Designing an antibody against a Rhodotorula barrel protein

A lysine on one of the target's strands offers its positive charge to the antibody, beside a site made largely of helices and loops. The target is a stress-response A/B barrel domain-containing protein from Rhodotorula, possibly just one domain of it, and the binder is an antibody Fv. Every structure and outcome here comes from computation, and none from experiment.

Target: MPGKIVHTVFWKWNGSQPADFIAQLRTAAQGMVGQIPGLKRVEMGAPLESTKARSQGWQTMLYAEIESEEALKVYADHQAHVDFKKLTAPYSTEIMAFDIEV

Starting design: VH: EVQLVESGGVVVQPGGSLRLSCAASGFTFSDHNMSWVRQAPGKGLEWVSLITGFGFFTYYADSVKGRFTISRDNSKNSLYLQMSSLRAEDTALYYCASYSYLYYYGTPYVMDVWGKGTTVTVSS VL: DIQMTQSPSSLSASVGDRVTITCQASQVIFKSLNWYQQKPGKAPKLLIYDASSLQTGVPSRFSGSGSGTDFTFTISSLQPEDIATYYCQQRGDFPSTFGPGTKVDIK

Modelled complex:
Amino acid sequence: MPGKIVHTVFWKWNGSQPADFIAQLRTAAQGMVGQIPGLKRVEMGAPLESTKARSQGWQTMLYAEIESEEALKVYADHQAHVDFKKLTAPYSTEIMAFDIEV
Amino acid sequence: EVQLVESGGVVVQPGGSLRLSCAASGFTFSDHNMSWVRQAPGKGLEWVSLITGFGFFTYYADSVKGRFTISRDNSKNSLYLQMSSLRAEDTALYYCASYSYLYYYGTPYVMDVWGKGTTVTVSS
Amino acid sequence: DIQMTQSPSSLSASVGDRVTITCQASQVIFKSLNWYQQKPGKAPKLLIYDASSLQTGVPSRFSGSGSGTDFTFTISSLQPEDIATYYCQQRGDFPSTFGPGTKVDIK
Repeated sequence: MPGKIVHTVFWKWNGSQPADFIAQLRTAAQGMVGQIPGLKRVEMGAPLESTKARSQGWQTMLYAEIESEEALKVYADHQAHVDFKKLTAPYSTEIMAFDIEV
Repeated sequence: EVQLVESGGVVVQPGGSLRLSCAASGFTFSDHNMSWVRQAPGKGLEWVSLITGFGFFTYYADSVKGRFTISRDNSKNSLYLQMSSLRAEDTALYYCASYSYLYYYGTPYVMDVWGKGTTVTVSS
Repeated sequence: DIQMTQSPSSLSASVGDRVTITCQASQVIFKSLNWYQQKPGKAPKLLIYDASSLQTGVPSRFSGSGSGTDFTFTISSLQPEDIATYYCQQRGDFPSTFGPGTKVDIK
């Protein structure tokens, strides 16, 4: 049985993003669940305050559970995900993705 | 109590315009994608349009693209469908609906809410 | 666009019978398929989501299976209150699409 994918993405922002930016992103990301096949769960948030010093300046994380590597390829090109990236692109200065099979 | 109530359906002539409204209550409206689904008399269900929670993105069925505009006003808990260039085949019962994939302590469930619909008749 | 087909278009069965309805997608949608029940004059009601997950408050006689393009909906023991039209819906791509429906009656 092919393993599930934990898809993680990290951002640093340019500082011009609106004050409620993370709430907007969280709502948009949650809205992709049920619209993108094989996307099972999405969470977004800032570093936990108690461990923030170890986050090397990363400001926001997306955590996604995707049912297979095939579903990850569909997710990458799905119109809802393409549209989600339009929300982050104007404010992103750095991005890192890190995927594991579980 | 979670509720969706549509209004604005009337008889209108071909080529005319009409705006449908849907009032939402009992849930945090801006957290949820909203949809219009229609059903022509004696026919099956047809998905019409979807708008995302903050209204940033809209999607349409090919049959209505360019003629219908979905919108929302989160301060009024309201969803709208602006219809123009109406045709006889747009005659249908129009449902307002919300489908949201949620978690409760790590357990997924779905909120699926429909209104009773509002009838649009396009007739000369 | 993803086209959905549904079979049969109608059926009649006796109370207690097992009823099976199938749905096919023209493209792979993984498990992004829902089943709805619609009684005359009423809005559709979600029974099964993600191909096989039972919606809260729905009797366990309803079930779904399948992945990819071929999906099955089953009523294990048909009851009089199950007279309705049943629709599948794919939610895997925009625009979302419904199957044409299956009308279920009691003999």

The prefixes H: and L: mark the antibody's heavy and light chains, each numbered sequentially, and residues without a prefix belong to the target. At the start, that lysine, Lys40, forms a salt bridge with L:Asp50. Each step mutates the template, meaning the best design so far, and is judged against it.

1. Assuming the H:F56L variant were built, would it beat the template at binding the target? Probably not; it is predicted to fall far short. In CDR-H2, H:Phe56 rests against the helix residues Gln24 and Leu87. With leucine there, the antibody can no longer be placed reliably on the target. Leucine is still hydrophobic, so the ring's size and flat face may be what this spot needs.

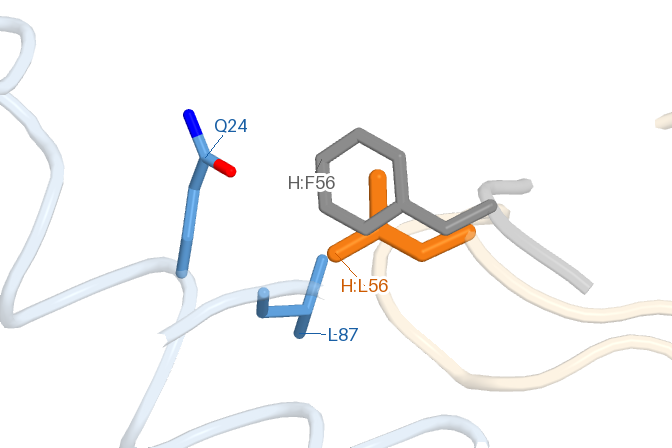
H:F56L beside Gln24 and Leu87, with the old side chain gray, the new one orange and target residues blue. The close-ups each come from a single predicted structure, whose polar contacts are dashed; only those that persist from model to model count as bonds in the text.

2. Does binding drop with L:I29F and L:R91V together? Yes, the prediction drops steeply, and no dependable pose emerges. L:Ile29 in CDR-L1 only grazes Pro37, as L:Arg91 in CDR-L3 does Gly34 and Gln35. Such light contacts explain little. The added ring might distort its loop, or the arginine's polar reach might be missed, but the pair cannot be separated.

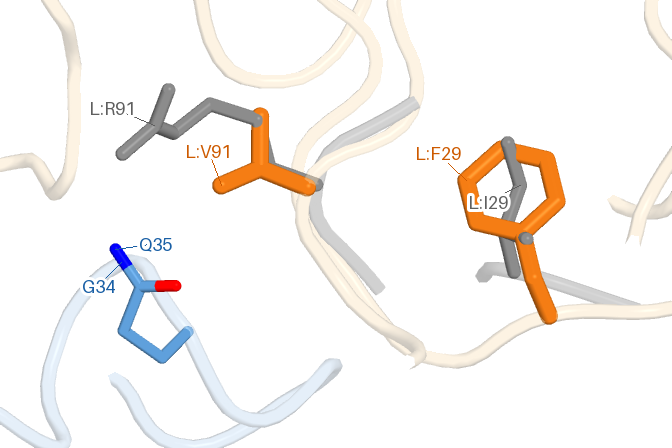
L:R91V and L:I29F laid onto the template's pose, near Gly34 and Gln35.

3. Compare the H:F57N variant with the template: which binds more tightly? The template, by a wide predicted margin. H:Phe57 in CDR-H2 lies across Asp83, Lys86 and Leu87 on a target helix, and the variant's placement is uncertain. A ring can cover both a leucine and the carbon stems of charged side chains, which a small polar asparagine probably cannot.

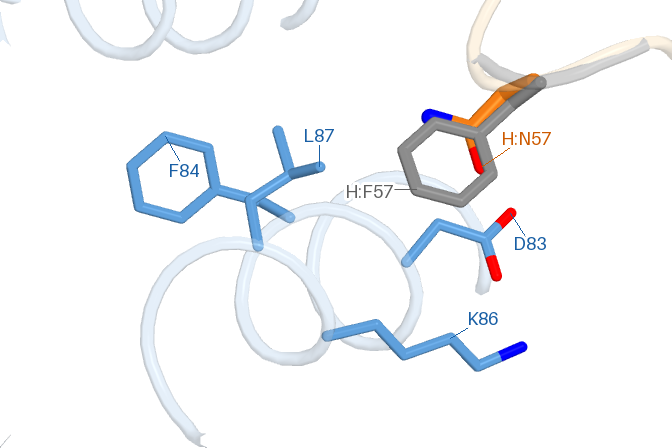
H:F57N laid onto the template's pose, with Asp83, Phe84, Lys86 and Leu87.

4. Would ordering H:S30Q give us a better binder than we have now? Yes, a better one is predicted. H:Ser30 in CDR-H1 just brushes Thr27, and the longer glutamine does no more, so the contacts leave the gain unexplained. H:Gln30 joins the template.

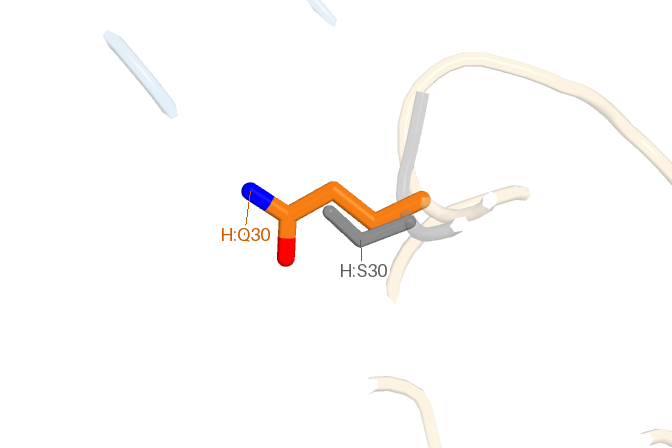
H:S30Q, with no target residue close enough to be drawn.

5. If we built H:T107Q together with L:S96N, would the variant beat the template? Most likely, yes, by prediction. Position H:107 in CDR-H3 has no lasting contact with the target before or after. Neither has L:Ser96 in CDR-L3, but asparagine there forms a hydrogen bond to Gln35. Amides pair well because each can donate and accept, making this a plausible source of the gain, though neither mutation is tested alone. Both are carried forward.

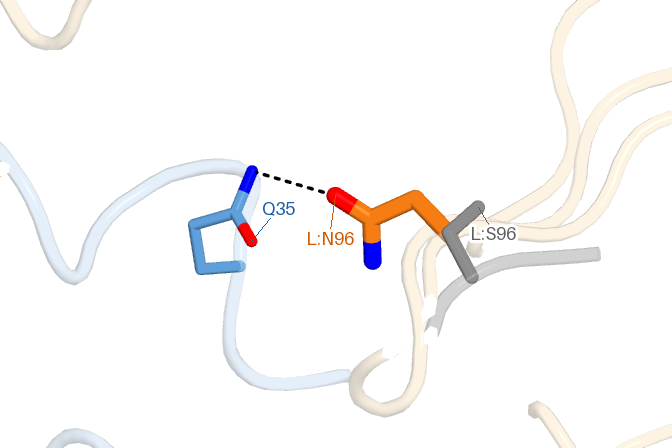
L:S96N beside Gln35.

6. Judge H:Y59F combined with L:N96E: does binding drop? Yes, it is predicted to drop sharply. In the template, H:Tyr59 of CDR-H2 hydrogen-bonds to Asp83 and L:Asn96 to Gln35; the variant has no trustworthy pose. Phenylalanine lacks the hydroxyl, and glutamate replaces a neutral amide with a charge that cannot donate a hydrogen bond. Either change could be responsible.

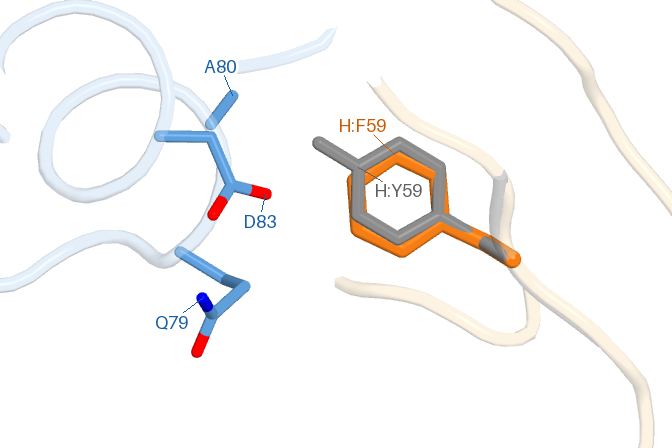
H:Y59F laid onto the template's pose, with Gln79, Ala80 and Asp83.

7. Which binds more tightly, the template or a variant with H:F57V and H:Y101H? The template is expected to, by far. Valine removes the ring over Asp83, Lys86 and Leu87. Histidine replaces H:Tyr101 in CDR-H3, which touches Val33 and Gly34 and hydrogen-bonds through its backbone to Gln30. No convincing complex results. Given step 3, losing H:Phe57 may be enough, so we learn little about the histidine.

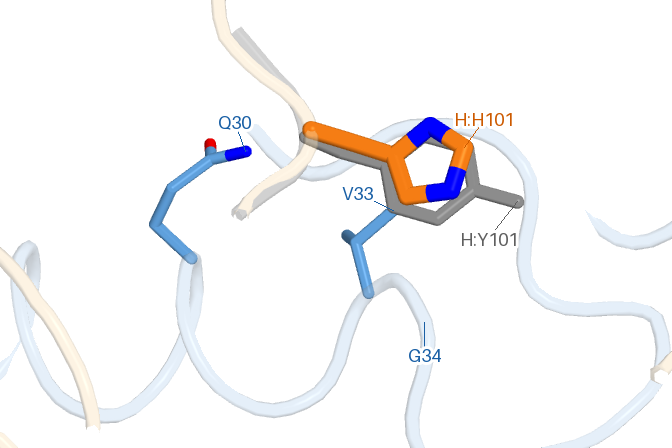
H:Y101H laid onto the template's pose, with Gln30, Val33 and Gly34.

8. Would ordering H:D31N with L:F94R get us a better binder? No, the predicted binder is much worse. H:Asp31 in CDR-H1 only skims Thr27, whereas L:Phe94 in CDR-L3 sits against Gln35 and His78. The variant's position on the target is unresolved. Exchanging a snug ring for a flexible positive side chain looks costly, but the lost aspartate charge could matter too.

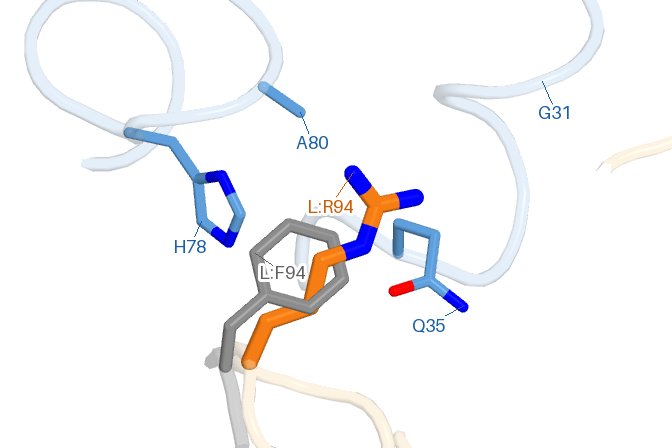
L:F94R laid onto the template's pose, with Gly31, Gln35, His78 and Ala80.

9. Suppose H:F57M and H:Y104R were built together: would they outdo the template? Probably not; the prediction falls far below it, with no secure pose. H:Tyr104 in CDR-H3 has no persistent target contact to lose, while H:Phe57 covers Asp83, Lys86 and Leu87. Methionine is hydrophobic but lacks a rigid face. Its failure here would fit steps 3 and 7, although the new arginine may share the blame.

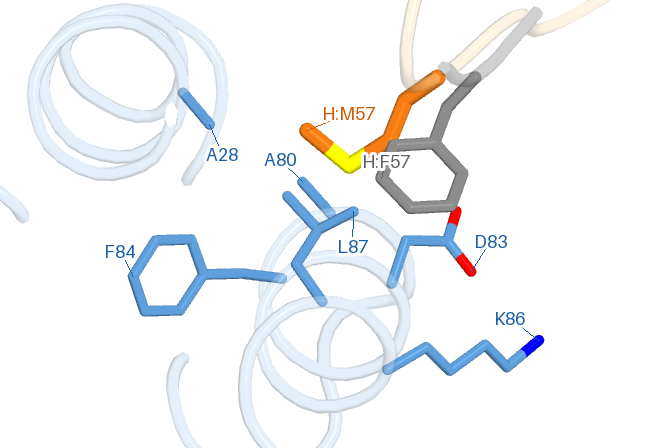
H:F57M with Ala28, Ala80, Asp83, Phe84, Lys86 and Leu87.

10. Does binding drop with L:G92E? Yes, heavily, according to the prediction. L:Gly92 in CDR-L3 makes a backbone hydrogen bond to His78, and with glutamate the antibody finds no clear placement. Glycine lets a loop approach closely and bend in ways other residues resist, so a side chain may crowd the target or strain the loop.

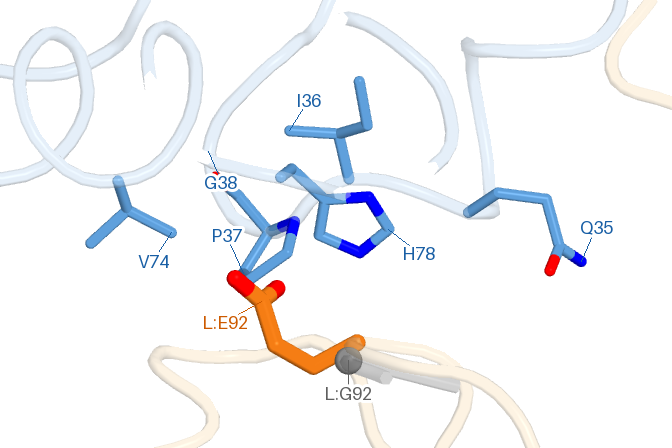
L:G92E laid onto the template's pose, with Gln35, Pro37, Val74 and His78.

11. Compare the L:G92I variant with the template: which holds the target more tightly? The template does, in the prediction. Isoleucine leans on His78 in place of glycine's hydrogen bond, and its backbone bonds to that of Gln79, but the pose shifts. H:Phe54 leaves Ala23 and Gln24 for Gln30, and H:Phe57 loses Lys86. New contacts of H:Phe56 with Ala28 and H:Tyr59 with Asp83 apparently do not compensate. The setback is milder than with glutamate, yet both suggest little room here.

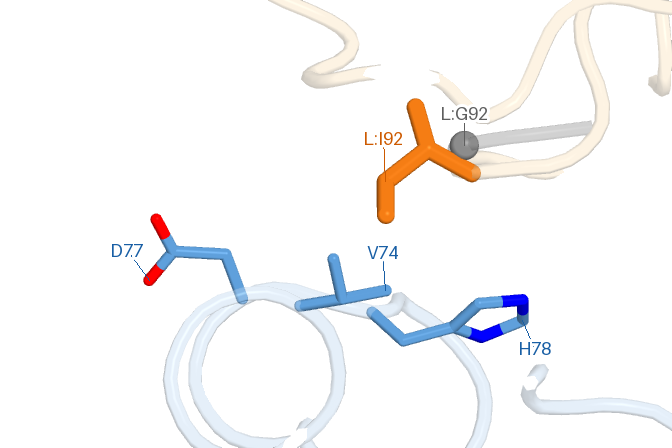
L:G92I with Val74, Asp77 and His78, the old binder laid onto the new pose.

12. Would ordering L:F30M give us a better binder? Yes, the model expects a better one. L:Phe30 in CDR-L1 contacts Pro37, Glu70 and Val74. Methionine keeps Pro37, gives up the other two and reaches the helix residue Ala71. A slender, flexible chain may fit this surface more comfortably than a ring. L:Met30 enters the template.

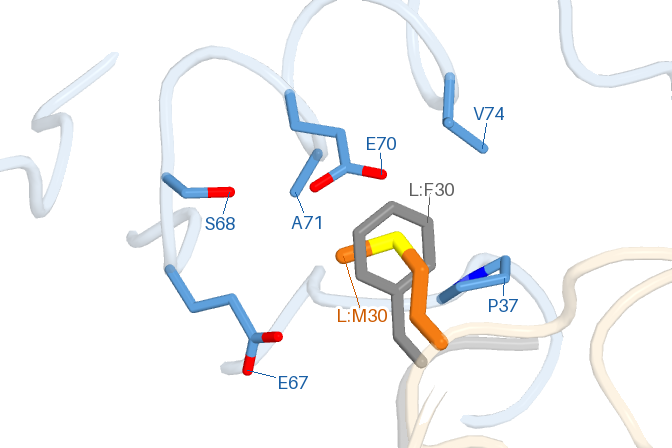
L:F30M with Pro37, Glu70, Ala71 and Val74.

13. Assuming H:D31W were built, would it beat the template? Probably not; its predicted binding is far weaker, and its pose is doubtful. The aspartate's faint contact with Thr27 does not account for that. Asparagine here was also part of a poor variant in step 8, so the aspartate may support the loop or supply useful charge, though tryptophan's bulk could be a separate problem.

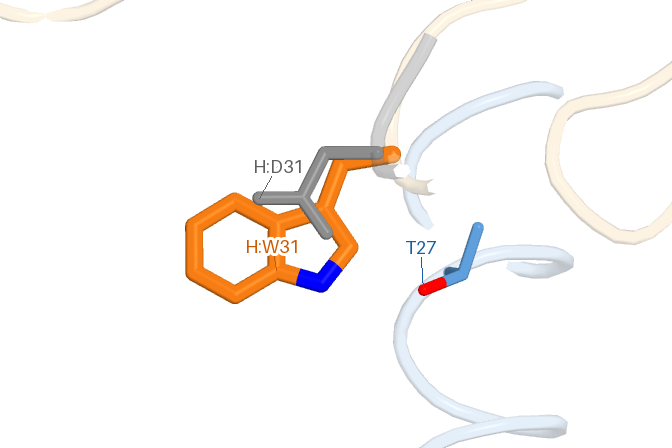
H:D31W laid onto the template's pose, near Thr27.

14. Judge the L:S32Y variant: does binding drop? Yes, the computed drop is large. L:Ser32 in CDR-L1 touches Pro37. Tyrosine keeps that contact, adds Val74 and hydrogen-bonds to Glu67, but the antibody shifts. H:Asn33 gains contact with Gln35, H:Thr52 with Gly31 and H:Phe54 with Gln30, while H:Phe54 loses Ala23 and Gln24 and H:Phe57 loses Lys86. These losses match step 11, suggesting that extra bulk on the light chain levers the heavy-chain rings out of place.

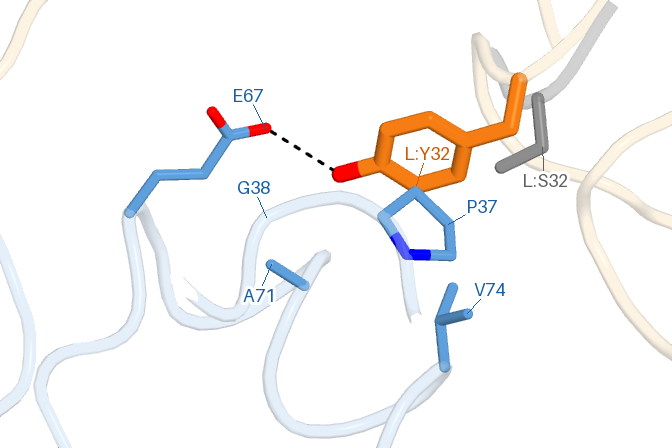
L:S32Y with Pro37, Glu67, Ala71 and Val74, the old binder laid onto the new pose.

15. Which binds more tightly, the template or a variant with H:Y101N and H:Y104V? The variant is predicted to. H:Asn101 keeps the tyrosine's contact with Val33 but loses Gly34 and the backbone hydrogen bond to Gln30. H:Val104, like the tyrosine before it, stays off the target, and H:Tyr103 loses its hydrogen bond to the Lys40 backbone. The contacts do not explain the gain. Smaller side chains may let CDR-H3 settle more easily, but neither mutation can be credited alone. Both are kept.

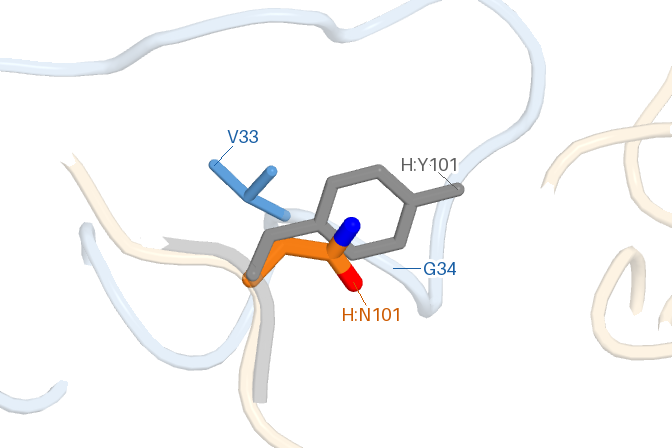
H:Y101N beside Val33 and Gly34.

The best design overall carries H:S30Q, H:Y101N, H:Y104V, H:T107Q, L:F30M and L:S96N. It is predicted to bind far better than the start, with a confidently modelled interface.

Final design: VH: EVQLVESGGVVVQPGGSLRLSCAASGFTFQDHNMSWVRQAPGKGLEWVSLITGFGFFTYYADSVKGRFTISRDNSKNSLYLQMSSLRAEDTALYYCASYSNLYVYGQPYVMDVWGKGTTVTVSS VL: DIQMTQSPSSLSASVGDRVTITCQASQVIMKSLNWYQQKPGKAPKLLIYDASSLQTGVPSRFSGSGSGTDFTFTISSLQPEDIATYYCQQRGDFPNTFGPGTKVDIK

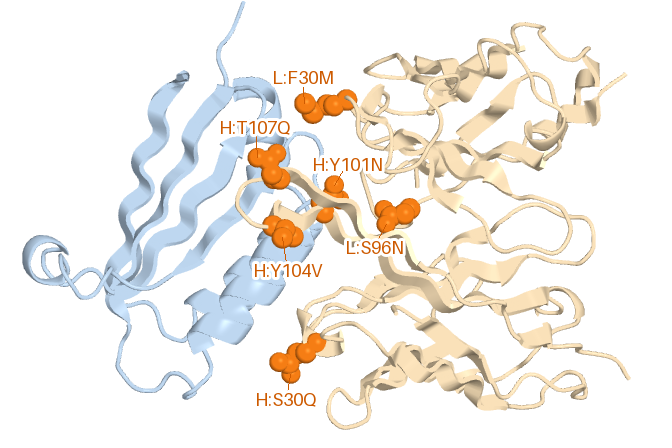
The whole final complex, with the target pale blue, the binder pale orange and side chains that differ from the start as orange spheres.

What does this target want from a binder? On its helices, the predictions favor aromatic rings: H:Phe56 against Gln24 and Leu87, and H:Phe57 across Asp83, Lys86 and Leu87. H:Phe54, never mutated, lies beside them over Ala23, Gln24 and Thr27. Around Pro37 they favor a flexible hydrophobic chain at L:30 and a small serine at L:32, with glycine at L:92 for the close approach to His78.

The final model also holds H:Tyr59 hydrogen-bonded to Asp83, H:Asn33 and L:Arg91 bonded to the backbones of Gly31 and Gly34, L:Phe94 against Gln35, H:Asn101 against Val33, H:Tyr103 against Arg41, and L:Asp50 paired with Lys40. None of these is tested by itself. The bond from L:Asn96 to Gln35 is not among the final model's main contacts, so its role is less certain.

The predictions argue against removing the rings at H:56 and H:57, replacing H:Asp31 with tryptophan, or adding bulk at L:32 and L:92, where new local contacts can come at the expense of the fit across the whole site.